The target is a winged helix DNA-binding domain-containing protein from Actinomycetes, or possibly one domain of it. Its binding site centres on a strand of mixed aromatic and charged residues, flanked by helices and loops.

Target sequence: MSDLDPIIHPLNRFKICATLNAFGATQGGEVNREMKFAMLRDRTELSDATLSKQLGALEQAGYVTRFREYGTSRAKDSVWVALTEQGKIAFDGHLAALKALAEG

The binder is a 123-residue nanobody, which starts as: QVQLQESGGGLVQPGGSLRLSCAASGFIFSVFAMYWVRQAPEKGLEWVSTIRSNGRRTYYKDSVKGRFTVSRDNAKNTLYLQMNSLKPEDAAQYYCAKEEWSYYGDDPPSWSRGQGTQVTVSS

This is the structural model for those sequences.
Amino acid sequence: MSDLDPIIHPLNRFKICATLNAFGATQGGEVNREMKFAMLRDRTELSDATLSKQLGALEQAGYVTRFREYGTSRAKDSVWVALTEQGKIAFDGHLAALKALAEG
Amino acid sequence: QVQLQESGGGLVQPGGSLRLSCAASGFIFSVFAMYWVRQAPEKGLEWVSTIRSNGRRTYYKDSVKGRFTVSRDNAKNTLYLQMNSLKPEDAAQYYCAKEEWSYYGDDPPSWSRGQGTQVTVSS
Repeated sequence: MSDLDPIIHPLNRFKICATLNAFGATQGGEVNREMKFAMLRDRTELSDATLSKQLGALEQAGYVTRFREYGTSRAKDSVWVALTEQGKIAFDGHLAALKALAEG
Repeated sequence: QVQLQESGGGLVQPGGSLRLSCAASGFIFSVFAMYWVRQAPEKGLEWVSTIRSNGRRTYYKDSVKGRFTVSRDNAKNTLYLQMNSLKPEDAAQYYCAKEEWSYYGDDPPSWSRGQGTQVTVSS
């Protein structure tokens, strides 16, 4: 039986992981998809500062990855975010634990 | 704490090759995109190459495309740069770099880097 994941359980980090998962922004699949920081911010309704800080905590846990495009033809720098394979597994386990608790 | 140690620099003739290595510790290497940046004398840091955390996508400054190849071994926490067909303009101190994200989202980049390794290209 999965336990709640203390890294994912705080609401802001749960929102981030859930949004990335729903968008399909996960590594290890057939296609590596990423989600732009701005879109993630808008969908989670977090400030830039809060989102960046929460992503830092998720990175330290090994659950998300970020990169910035440099030297690109794009008009401005872009930051991209995805769940790692480990992050996807952890989120799925956390969600299962939440479901078990709610059915309880 | 983040520690990055570059090695493999040296003196080569134009057209020569070098392979740079970077040993990483103090963070979960496999979740971070890694970068090579360089600095010629009296110039700022210049981005050279990016490799995504899983190693499957690579990106290069236009002037090095086709000549440089970035790779990583996540099991060994090591980043590599194979430099072929070296030109005098490639001479620089080369740094392995990790992005340090600000608390304010997309703010301009800040890099953690090592001491660097010198690449010198002379006739």

Numbering runs sequentially along each chain, without an antibody scheme. All structures and binding effects here are computed, and none is measured. Each trial makes one or more swaps in the current lead, the best design so far, within its binding loops CDR1, CDR2 and CDR3.

Problem: Is V31→K in the binder's CDR1 worth making?

Solution: Probably not; binding is predicted to fall sharply. V31 rests against target G62 and T84, and its backbone hydrogen-bonds to target T65. The lysine variant has no reliable modelled pose, so its contacts cannot be read. A long, charged side chain may be ill suited to a place that holds a compact, nonpolar one.

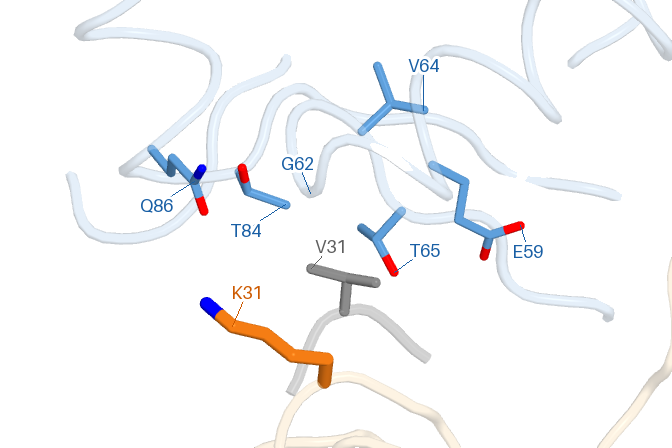
V31→K is shown with the old side chain gray, the new one orange, and target residues including G62, T65 and T84 blue. Only one of the repeated predictions is pictured each time, with dashes for its possible hydrogen bonds; the text goes by what most predictions agree on, which may be fewer bonds.

Problem: Does the P109→L variant, altered in CDR3, bind more tightly than the current lead?

Solution: No; predicted binding is far weaker. P109 lies against target Y70, whereas the leucine variant cannot be placed on the target with confidence. Proline restricts the backbone and offers a small ring to an aromatic neighbour, and leucine may disturb either role.

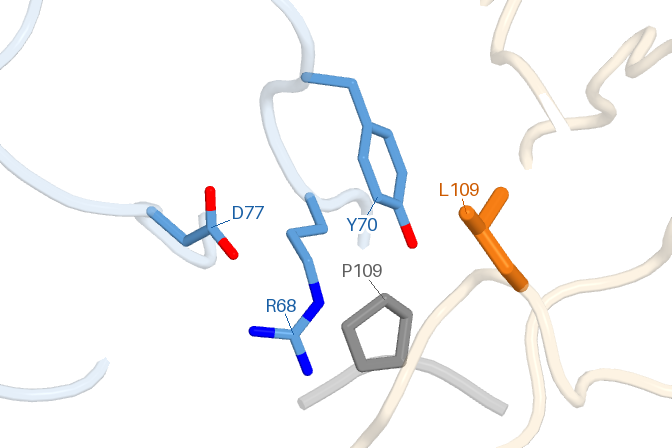
The P109→L variant is laid onto the earlier design's pose, beside target R68, Y70 and D77.

Problem: Would D107→N in CDR3 improve on the current lead?

Solution: No, it is predicted to be a lateral change, and it is not kept. The backbone of D107 hydrogen-bonds to target R68, while asparagine only grazes that residue. Neither this bond nor the negative charge seems essential here.

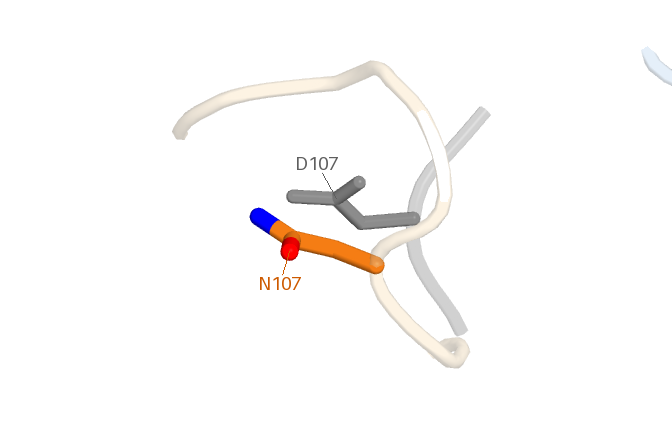
D107→N is shown with no target residue close enough to draw.

Problem: Does W101→T in CDR3 sacrifice binding strength?

Solution: Yes, a loss is expected. W101 spreads across target R66, F67, R68 and V79. Threonine instead makes backbone hydrogen bonds to target S52 and R66, and binder Y59 gains contact with target F67. These additions apparently cannot replace the broad surface of the tryptophan ring.

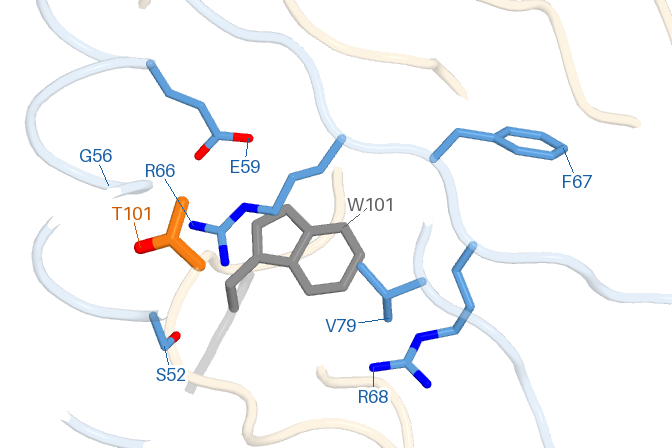
W101→T is shown among target residues including S52, R66, F67, R68 and V79.

Problem: What about R52→K in CDR2: is it worth it?

Solution: Probably, yes. A gain in binding is predicted, and this variant becomes the current lead. Arginine and lysine both form a salt bridge with target E34 and lean on target F67. Such similar contacts do not explain the gain, though lysine's smaller charged tip may fit more easily.

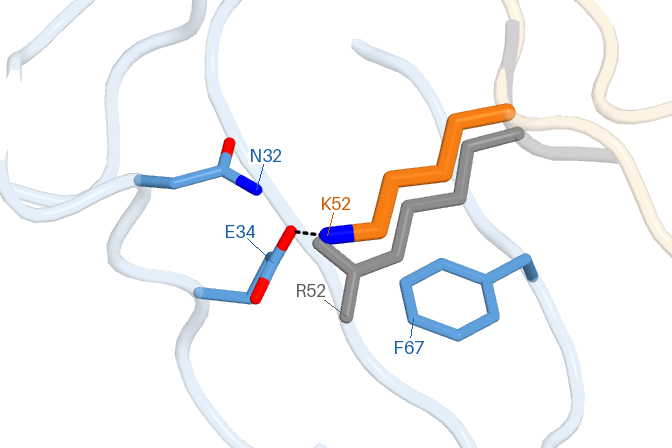
R52→K is shown with target N32, E34 and F67.

Problem: With F32→L in CDR1, does the binder hold the target more tightly?

Solution: No; modelled binding is much weaker. Both side chains contact target E59, but binder S53 loses its hydrogen bond to target T65, while the backbone of binder Y103 gains one to target S52. The aromatic ring may help position the neighbouring loops in a way leucine cannot.

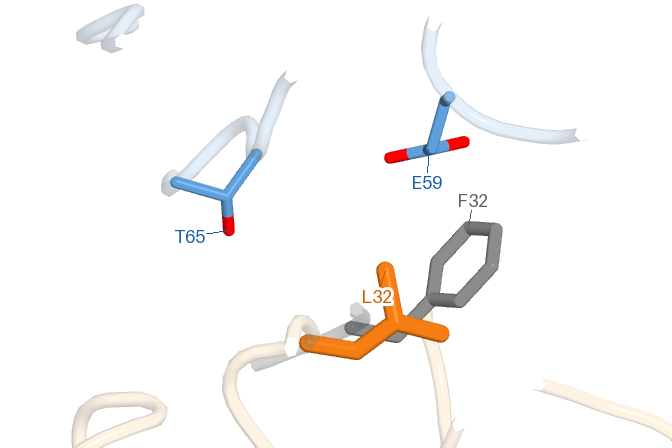
F32→L is shown beside target E59 and T65.

Problem: Would replacing the current lead with the CDR3 variant Y103→G + Y104→G be an improvement?

Solution: Yes, an improvement is predicted, and both swaps carry forward. In the preceding lead, the tyrosines only skim the target, Y103 at A49 and S52 and Y104 at A49. The glycines also touch lightly, around target F37, D48, S52 and V79, but binder G105 and D107 gain backbone hydrogen bonds to target R68. Flexible glycines may let the loop settle against that arginine. Neither swap can be credited alone.

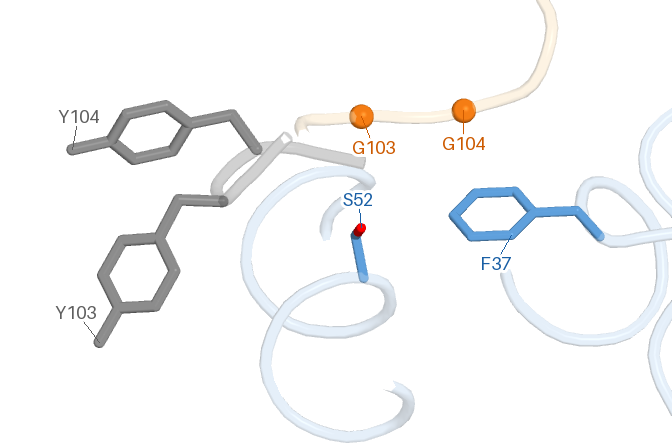
Y103→G + Y104→G is shown near target F37 and S52, with the old binder laid onto the new pose.

Problem: Does S110→T in CDR3 cost any binding strength?

Solution: No, predicted strength is preserved, though without a gain the current lead stays. Neither residue keeps a steady contact with the target, so the extra methyl group probably has little to act on.

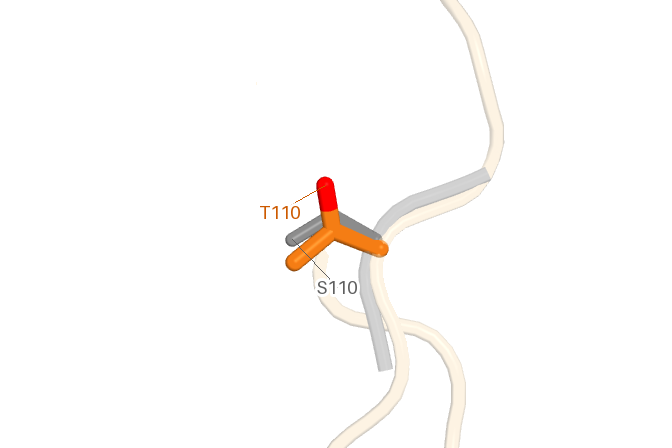
S110→T is shown with no target residue within drawing range.

Problem: Is S53→N in CDR2 a worthwhile swap?

Solution: Probably, yes. Binding is predicted to rise, and the swap joins the current lead. Serine hydrogen-bonds to target Q27 and T65. Asparagine keeps the bond to Q27 and rests against T65, so its longer polar side chain may fill this spot better. The gain comes even though binder D106 now sits near the similarly negative target D48.

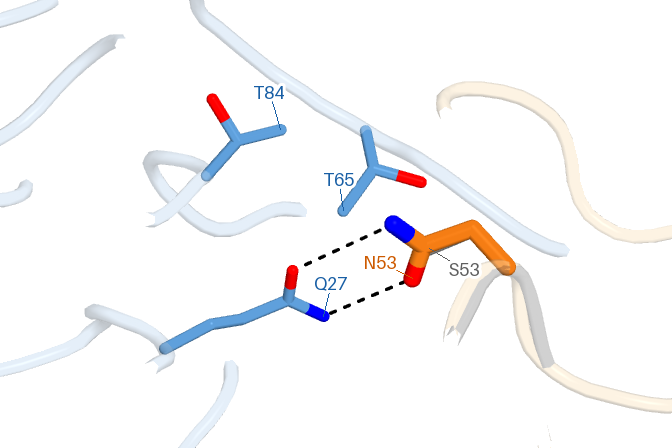
S53→N is shown with target Q27, T65 and T84.

Problem: Made on this updated lead, does V31→K give tighter binding?

Solution: No; binding is again predicted to be far weaker. Here valine contacts target E59 and G62 and makes its backbone hydrogen bond to target T65. Lysine stays against G62 and bonds to the backbone of target Q60, but gives up the E59 contact and the T65 bond. Those losses plausibly outweigh the new bond.

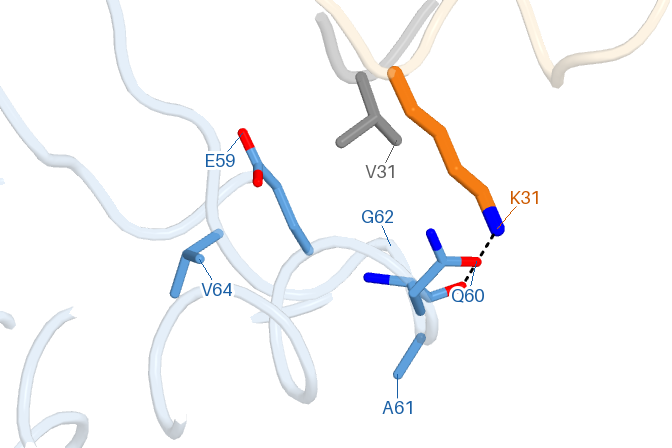
V31→K is shown beside target residues including E59, Q60 and G62.

Problem: Would moving to the W101→E variant improve the binder?

Solution: No, a large setback is predicted. The ring's contacts with target R66, F67, R68 and V79 give way to a backbone hydrogen bond to target S52. Glutamate might seem a match for the arginines, but no salt bridge appears. As with threonine, lost packing is the likely cost.

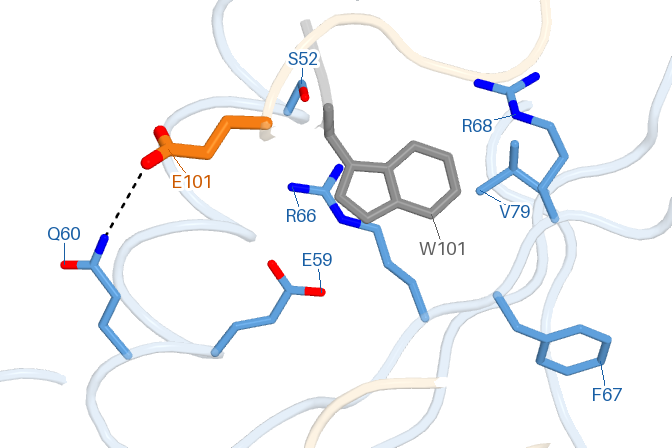
W101→E is shown among target residues including S52, R66, F67, R68 and V79.

Problem: Does P108→A in CDR3 sacrifice binding strength?

Solution: No, strength is expected to stay about the same, and the current lead is retained. P108 only brushes target R68, and alanine has no lasting target contact. This proline seems to contribute little to the interface.

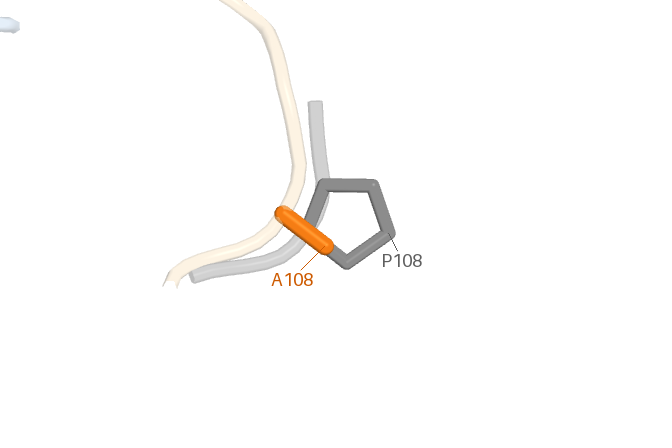
P108→A is shown with no target residue near enough to appear.

Problem: Is it worth making A33→M in CDR1?

Solution: Probably not; a steep fall in binding is predicted. Both residues sit against target F67, but with methionine, binder Y35 loses its hydrogen bond to the target R68 backbone and its contact with target Y70. Binder V31 also trades target E59 for T84. The added bulk appears to push its neighbours out of place.

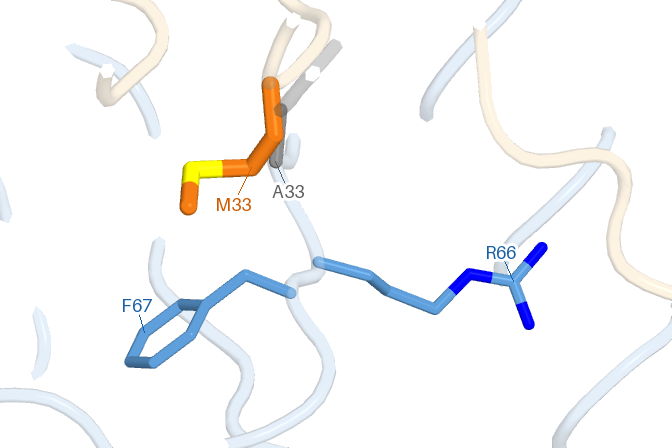
A33→M is shown next to target R66 and F67.

Problem: Does the CDR3 variant W101→F + P109→D bind more tightly than the current lead?

Solution: No; computed binding is far weaker. Phenylalanine meets target S52 and R66 but lacks tryptophan's reach to F67, R68 and V79. Aspartate loses proline's contacts with target R68 and Y70.

Elsewhere, binder Y59 leaves target E69, and binder G105 loses its backbone bond to target R68. Binder Y35 gains packing against R68 and binder D106 moves away from target D48, evidently without compensating. Both swaps remove packing, so the blame cannot be divided.

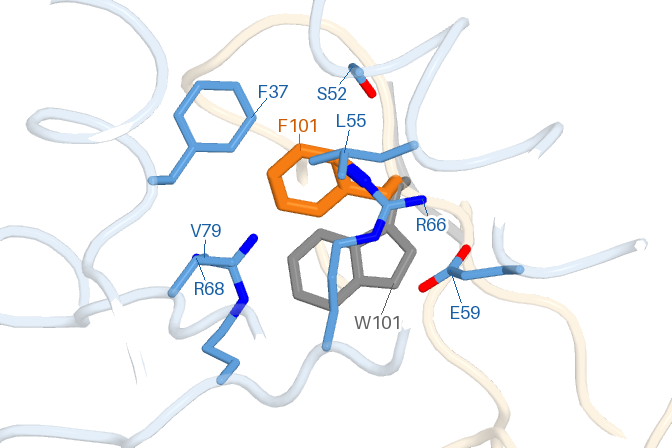
W101→F is shown with target residues including S52, R66, R68 and V79.

Problem: Would N54→T + E99→L, in CDR2 and CDR3, improve on the current lead?

Solution: No, a setback is predicted. N54 lightly touches target Q27 and N32, and threonine grazes only Q27. Leucine stays against target R68 but cannot form glutamate's salt bridge. The binder also loses the Y59 contact with target E69, the G105 bond to target R68 and the P109 contact with target Y70. The missing salt bridge is a plausible cause, but neither swap is tested alone.

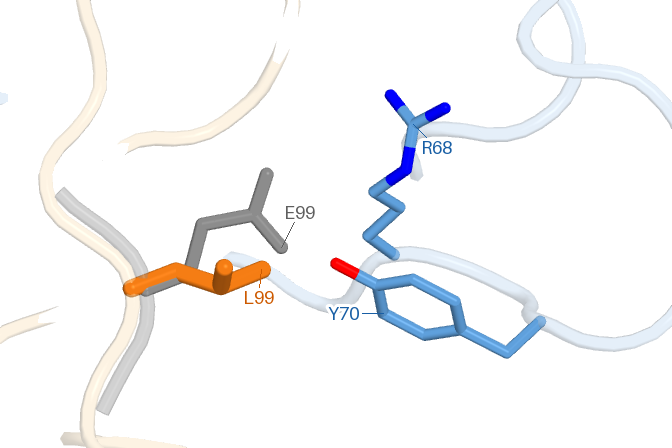
E99→L is shown beside target R68 and Y70.

Problem: Does T50→N in CDR2 give up binding strength?

Solution: Yes, predicted strength drops. Threonine makes only glancing contact with target R68 and Y70. Asparagine adds a hydrogen bond to the R68 backbone, but binder Y59 loses contact with target E69. The new bond may not repay the cost of accommodating a polar amide.

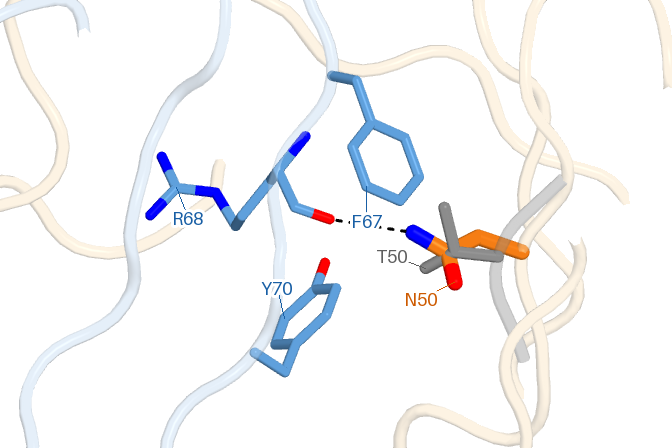
T50→N is shown with target F67, R68 and Y70.

The best design overall carries R52→K + S53→N + Y103→G + Y104→G. It is predicted to bind far better than the starting nanobody, and its interface is modelled with confidence.

Final sequence: QVQLQESGGGLVQPGGSLRLSCAASGFIFSVFAMYWVRQAPEKGLEWVSTIKNNGRRTYYKDSVKGRFTVSRDNAKNTLYLQMNSLKPEDAAQYYCAKEEWSGGGDDPPSWSRGQGTQVTVSS

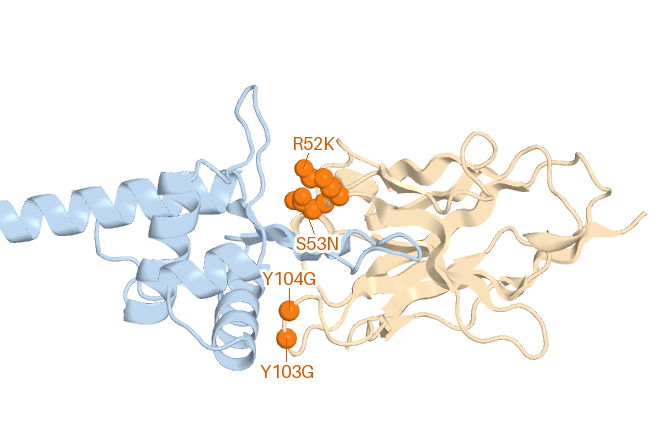
The whole final complex is shown with the target pale blue, the binder pale orange, and the side chains that differ from the start as orange spheres.

The predictions favor a binder that covers the target from T65 to Y70. On the binder, that means a broad tryptophan at 101 across target R66, F67, R68 and V79, a small alanine at 33 against target F67, and Y35, W47, P109 and W111 around target Y70. Compact V31 and aromatic F32 are preferred beside target E59.

Among the polar contacts, they favor lysine at binder position 52, which joins binder R57 in pairing with target E34, and asparagine at 53 for target Q27 and T65. Binder E99 is probably worth keeping for its salt bridge to target R68. Glycines at 103 and 104 are favored as a pair, perhaps because they let the CDR3 backbone reach that same arginine.

The modest swaps tried at binder positions 107, 108 and 110 make little predicted difference. The changes to avoid, on these predictions, are lysine at 31, leucine at 32 or 109, methionine's bulk at 33, asparagine at 50 and a smaller residue at 101. Against this target, a new hydrogen bond is a poor predicted trade when it displaces existing packing.